Reading a nanobody interface on an ACT domain-containing protein

The target is an ACT domain-containing protein from a Saprospiraceae bacterium, and the sequence shown may be just one domain of it.

Target sequence: MDKKIRLHQLNFPIGITQLPLTEPIPHWVFDSPFFQLVRTPDECSVVCAMEYFPDKLIVEPRWKGFYVEGPLDFSLTGILHQITSPLAKAAIPIFAISTFLTDYVLVREMDWGRAIEALGQAGMEVLD

The binder is a nanobody, numbered sequentially along its chain rather than by an antibody convention.

Starting sequence: QVQLVESGGGLVQAGGSLRLSCAASGRTSSIQVMGWFRQAPGKEREFVAAILLSSGYPYYADSVKGRFTISRDNAKNTVYLQMNSLKPEDTAVYYCAALGYEAPYVEEESVSYWGQGTQVTVSS

Computed backbone of the complex, before any changes:
Amino acid sequence: MDKKIRLHQLNFPIGITQLPLTEPIPHWVFDSPFFQLVRTPDECSVVCAMEYFPDKLIVEPRWKGFYVEGPLDFSLTGILHQITSPLAKAAIPIFAISTFLTDYVLVREMDWGRAIEALGQAGMEVLD
Amino acid sequence: QVQLVESGGGLVQAGGSLRLSCAASGRTSSIQVMGWFRQAPGKEREFVAAILLSSGYPYYADSVKGRFTISRDNAKNTVYLQMNSLKPEDTAVYYCAALGYEAPYVEEESVSYWGQGTQVTVSS
Repeated sequence: MDKKIRLHQLNFPIGITQLPLTEPIPHWVFDSPFFQLVRTPDECSVVCAMEYFPDKLIVEPRWKGFYVEGPLDFSLTGILHQITSPLAKAAIPIFAISTFLTDYVLVREMDWGRAIEALGQAGMEVLD
Repeated sequence: QVQLVESGGGLVQAGGSLRLSCAASGRTSSIQVMGWFRQAPGKEREFVAAILLSSGYPYYADSVKGRFTISRDNAKNTVYLQMNSLKPEDTAVYYCAALGYEAPYVEEESVSYWGQGTQVTVSS
């Protein structure tokens, strides 16, 4: 069976930050239609659409994202590897997010064109 | 520990320009943001500009936006503040500041390391 990977772009810029472990999660995180919250013993990592971050918050700005057309069966292997390998060979930094249904991959806006080209050369197109 | 050394302050006439430099040394991998605060006599220290070292993304106080430009040279662990169209109100001691990864906001309370300060005086 040929496992063709179809990728779809997110239509909004993304920011990535961390918040203090000692503070409650601020409400503005939940206002973003796309967000990820990961808390570990060492950090509280936050991903939101860029427009939702407060002024002066320290944010890694202007990421663009795409995701794998899902749902992905939990038994599948190597999906994220197939996507990230050509990006790594192109020396493109990424931020990866795995969800119940699929995988998201973020790259910096300045790298978007090179990322699309590298994925295309590997047989993967980023749709709309 | 991180040490910050400023240079480039001085006296300039209104409308003139100055360029400040701040070189960081020590455990520089522990800092994520470098920038500048300033304190005029009898006033509280205020934010001026900062730059995210990873991306070069700048932050500016409204009072300097469009006149000041912050930049960085990560190879030299140095940030620069190009100050153009200077006004007498810009007269202050300018302090280099570095914020570690624990800092959530670009604000004075989040600064982990300060430089010694450099005097900028703008004459009318």

The site centres on the target's stretch from Lys56 to Pro61, which runs from a loop into a strand, with Gln18, Leu19 and Pro20 nearby. All structures and outcomes here are computed predictions, not measurements. Each design makes one mutation in the baseline, the best design so far.

What is Ser55Ala, in the binder's CDR2, likely to do to binding? Likely enhance it. The serine only grazes the target's Pro61 and Arg108, whereas alanine rests against Pro61. A methyl group plausibly suits that nonpolar ring better than a hydroxyl does. Ala55 joins the baseline.

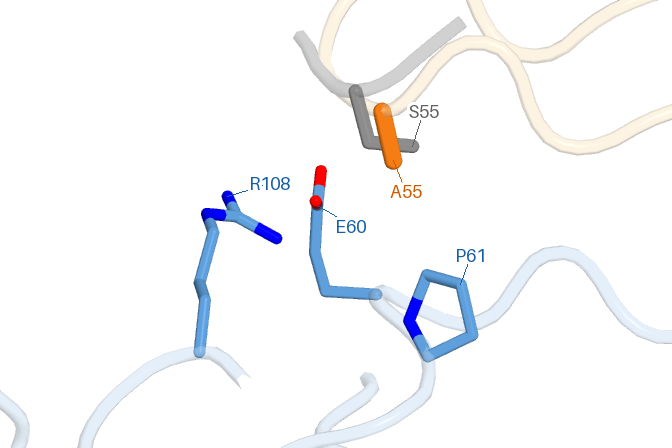
Ser55Ala near the target's Glu60, Pro61 and Arg108, with the old side chain gray, the new one orange and target residues blue. Dashes in these pictures mark polar contacts in a single prediction; the text follows the consensus of the predictions, so the two can differ.

If Val33Trp were made in CDR1, would you predict a stronger or weaker binder? Much weaker, by prediction. Valine lies against the target's Ile58, and with tryptophan no reliable bound arrangement emerges. The large indole probably cannot fit a space that suits a compact side chain. Val33 stays.

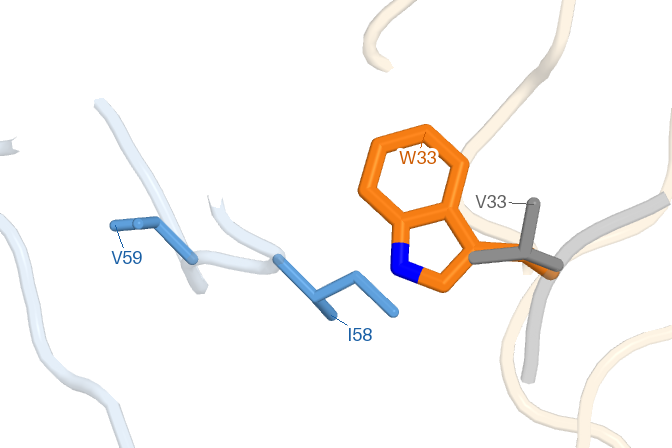
Val33Trp beside the target's Ile58 and Val59.

Is the Leu52Phe variant predicted to bind less well than the baseline? Yes, far weaker binding is predicted. This CDR2 leucine leans on the target's Glu60, while the phenylalanine design cannot be placed on the target with confidence. Both residues are hydrophobic, so the rigid ring's size or shape is the likelier problem. The leucine is kept.

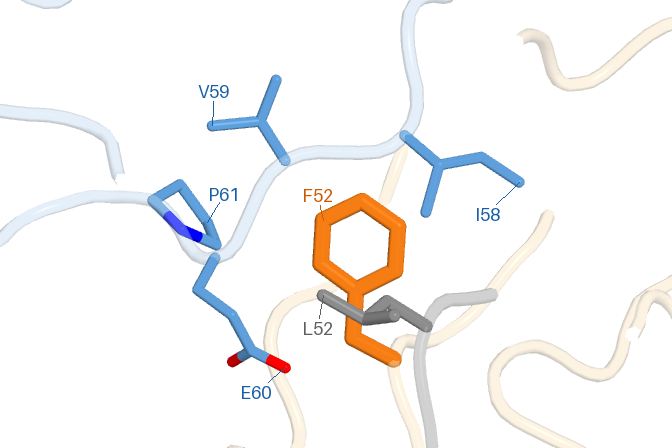
Leu52Phe with the target's Ile58, Val59, Glu60 and Pro61.

Which word fits the predicted binding of Tyr101Phe, in CDR3: stronger or weaker? Neither; it is about equal. Tyrosine only brushes the target's Gln18. Phenylalanine makes a backbone hydrogen bond to that residue, and the binder's Pro104 picks up contact with the target's Pro20, without a net benefit. The tyrosine hydroxyl seems to matter little, and the baseline is unchanged.

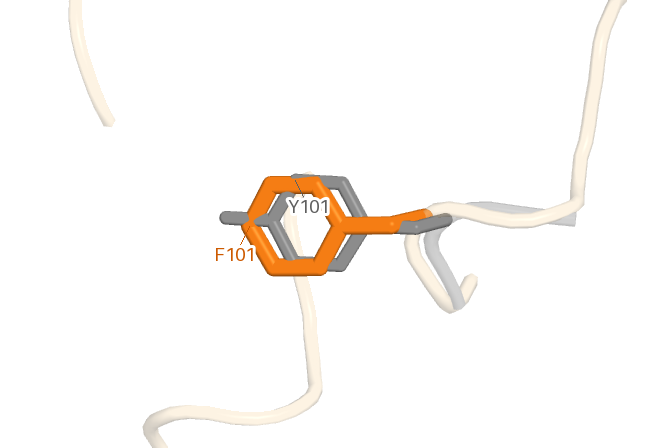
Tyr101Phe, with no target residue near enough to be drawn.

Would Tyr59Arg, in CDR2, strengthen the binder's grip? No, it is predicted to weaken it. In the baseline, tyrosine lies along the target's Lys56 and hydrogen bonds to the backbone of the target's Leu57. Arginine keeps that bond and adds one to the backbone of the target's Asp55, but neither it nor the binder's framework Phe47 now presses on Lys56. An extra hydrogen bond apparently cannot repay the lost packing along the lysine's carbon chain, so the mutation is dropped.

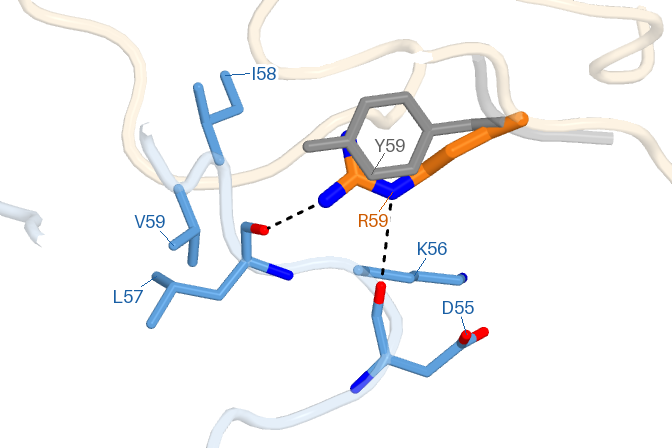
Tyr59Arg alongside the target's Asp55 through Val59.

Can you tell whether Gln32Phe, in CDR1, damages the interface? Yes, binding likely suffers badly. Glutamine sits against the target's Ile58, but the phenylalanine design has no dependable docked position. A hydrophobic neighbour does not guarantee room for a ring, and glutamine's slimness and flexibility may be what let it fit. Gln32 remains.

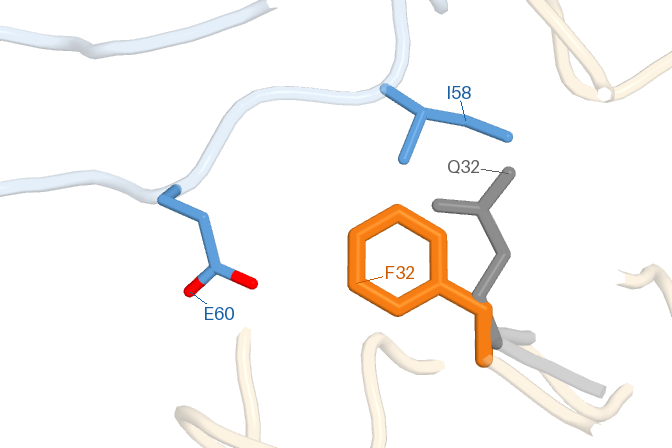
Gln32Phe near the target's Ile58 and Glu60.

What is Tyr105Leu, in CDR3, likely to do to binding? Likely diminish it sharply. Tyrosine covers the target's Lys56 and Leu57, and with leucine the modelled complex becomes uncertain. A shorter, branched side chain perhaps cannot span both residues as the flat ring does. The baseline keeps its tyrosine.

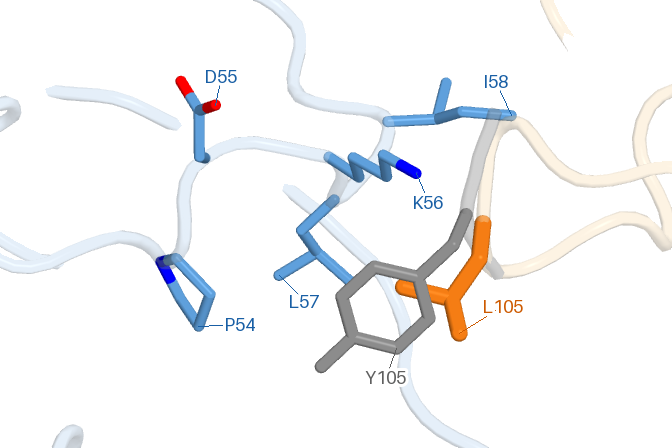
Tyr105Leu facing the target's Pro54 through Ile58.

Would you expect Leu99Val, also in CDR3, to give a stronger or weaker binder? A far weaker one, as modelled. Leucine makes only glancing contact with the target's Ile58, yet valine leaves no convincing binding mode. So small a contact does not explain the loss; the leucine may support the shape of CDR3 itself. It stays.

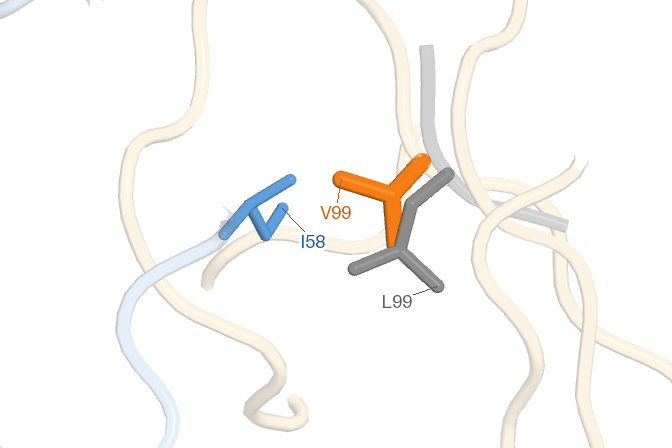
Leu99Val near the target's Ile58.

Is Tyr59His expected to bind less well than the baseline? Yes, weaker binding is expected. Histidine preserves the tyrosine's packing on the target's Lys56 but loses the hydrogen bond to the Leu57 backbone, presumably because it is too short. The binder's Tyr105 also comes away from Lys56. Arginine kept the bond and histidine keeps the packing, which suggests this position needs both. Tyr59 is retained.

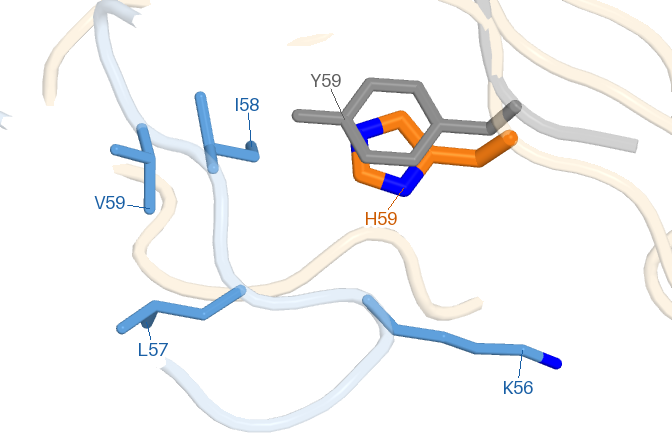
Tyr59His beside the target's Lys56, Leu57, Ile58 and Val59.

Stronger or weaker: which describes the predicted binding of Tyr59Ile? Weaker, by a wide margin. Tyrosine's contacts with the target's Lys56 and Leu57 give way to a complex that cannot be modelled reliably. Isoleucine offers neither a ring nor a side-chain hydrogen bond donor, which may be why it fares worse than arginine or histidine. It is not carried forward.

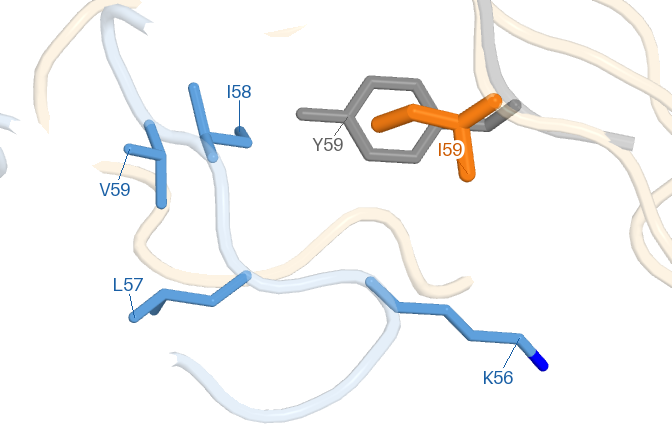
Tyr59Ile against the target's Lys56 through Val59.

Would Ser54Gly, in CDR2, tighten the binder's hold? No, the hold is predicted to loosen. Serine hydrogen bonds to the target's Glu60, while glycine makes no lasting contact. The binder's Tyr57 gains contact with the target's Arg62, but this seems not to replace a hydroxyl paired with an acidic residue. Ser54 stays.

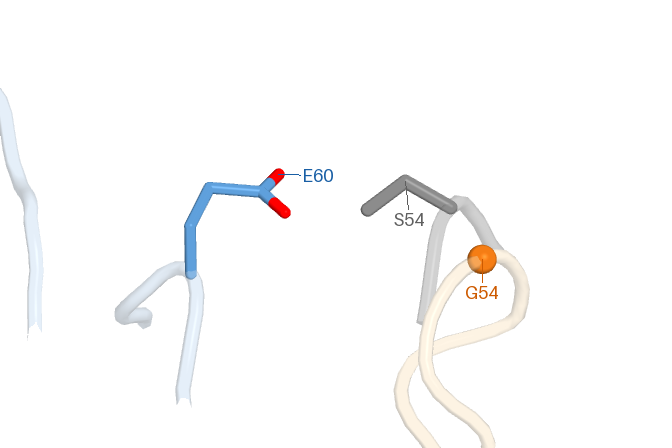
Ser54Gly next to the target's Glu60.

Does Tyr57Arg, in the same loop, harm the interface? No, it likely benefits binding. Tyrosine rests on the target's Pro61; arginine does so too, and also hydrogen bonds to the backbone of the target's Leu57. Elsewhere, the binder's Tyr59 gains packing on that leucine and a bond to the target's Val59 backbone, and the binder's Tyr101 forms a backbone hydrogen bond with the target's Gln18. Arginine's long chain and polar tip seem to add a bond without sacrificing packing, perhaps seating the whole binder better. Arg57 enters the baseline alongside Ala55.

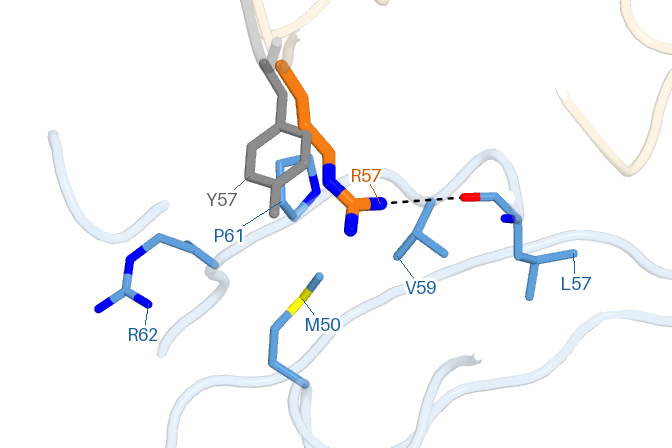
Tyr57Arg among the target's Met50, Leu57, Val59, Pro61 and Arg62.

What is Pro104Tyr, in CDR3, likely to do to binding? Likely improve it. Proline touches the target's Pro20 and shares a backbone-to-backbone hydrogen bond with the target's Ile58. Tyrosine keeps both and spreads onto the target's Gln18 and Leu19. Here there appears to be open surface for a ring to cover without disturbing the backbone pairing. Tyr104 is added to the baseline.

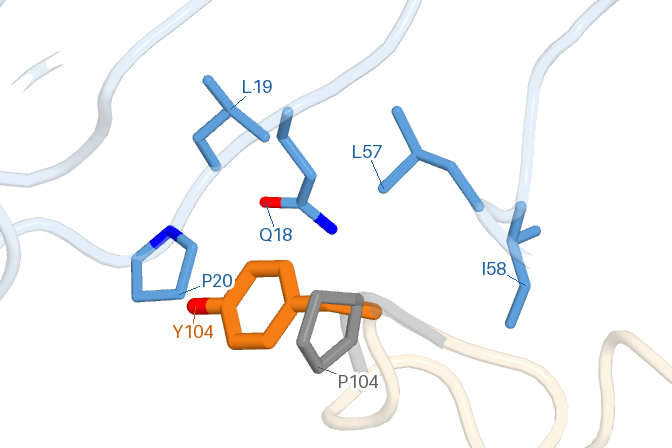
Pro104Tyr with the target's Gln18, Leu19, Pro20, Leu57 and Ile58.

If Ala103Tyr were made next door, would the predicted result be a stronger or weaker binder? Weaker, according to the prediction. Alanine and tyrosine alike only skim the target's Ile58, so the added bulk buys no new contact. The contacts do not show why predicted binding should fall. Ala103 is kept.

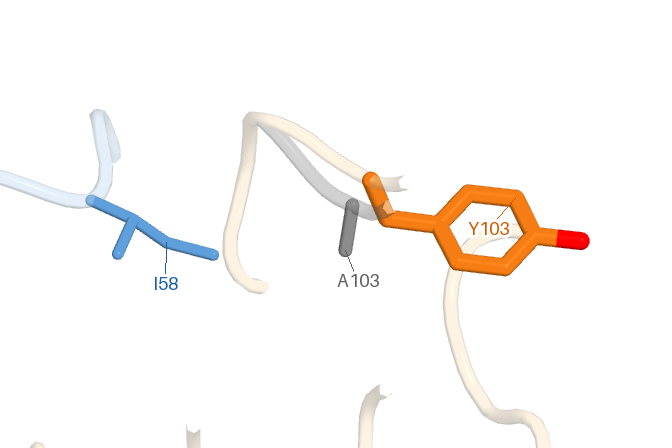
Ala103Tyr near the target's Ile58.

With Arg57 and Tyr104 now present, is Leu52Phe predicted to bind less well than the baseline? Yes, weaker binding is predicted, though the drop is smaller than before. Leucine contacts only the target's Glu60, whereas phenylalanine now reaches Ile58, Val59, Glu60 and Pro61. However, the binder's Ser54 loses its hydrogen bond to Glu60. The ring may crowd out that bond, consistent with a poor fit in both backgrounds, and touching more residues does not compensate. Leu52 stays.

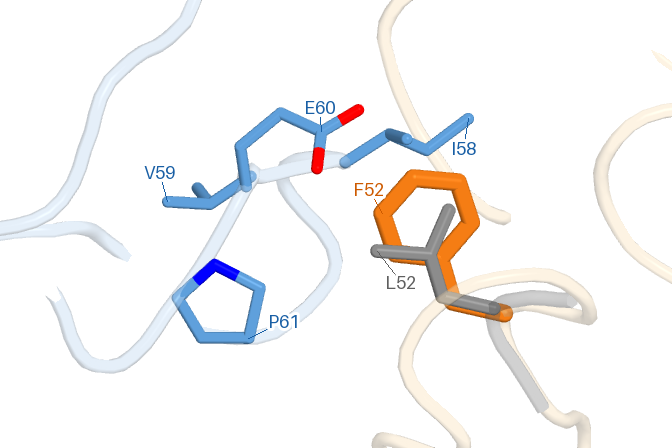
Leu52Phe in the updated baseline, beside the target's Ile58 through Pro61.

The best design overall carries Ser55Ala, Tyr57Arg and Pro104Tyr. It is predicted to bind far better than the starting nanobody, and its interface is modelled with confidence.

Final sequence: QVQLVESGGGLVQAGGSLRLSCAASGRTSSIQVMGWFRQAPGKEREFVAAILLSAGRPYYADSVKGRFTISRDNAKNTVYLQMNSLKPEDTAVYYCAALGYEAYYVEEESVSYWGQGTQVTVSS

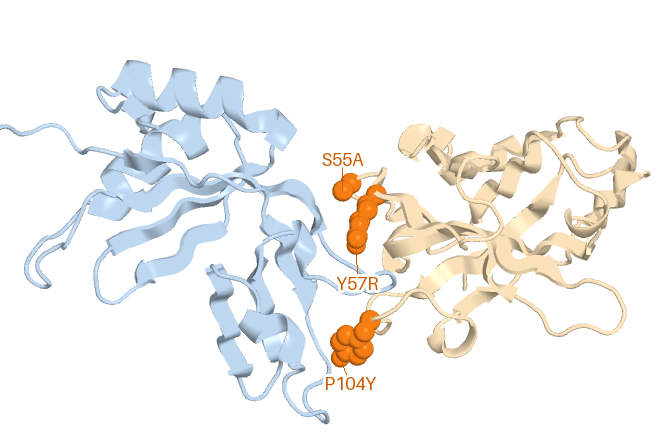
The whole final complex, with the target pale blue, the binder pale orange and the side chains that differ from the start as orange spheres.

What, then, does this target want? The predictions favor a binder that hydrogen bonds to the exposed backbone from Lys56 to Val59 while covering the side chains around it. Binder positions 104 and 106 pair backbone to backbone with the target's Ile58 and Lys56. Tyrosine is favored at binder position 59, where it both packs and bonds, at 105, over the target's Lys56 and Leu57, and at 104, over the target's Gln18 to Pro20. In CDR2, the preferred set is leucine at 52 and a serine hydroxyl at 54 for the target's Glu60, a small nonpolar residue at 55 for the target's Pro61, and arginine at 57 to pack there while reaching the target's backbone.

The predictions argue against large rings at binder positions 32, 33, 52 and 103, around the target's Ile58 and Glu60. They also discourage shortening the binder's Leu99, removing the Ser54 hydroxyl, or trading Tyr59 or Tyr105 for an aliphatic residue. On this surface, new contacts tend to be favored when the existing packing and hydrogen bonds survive alongside them.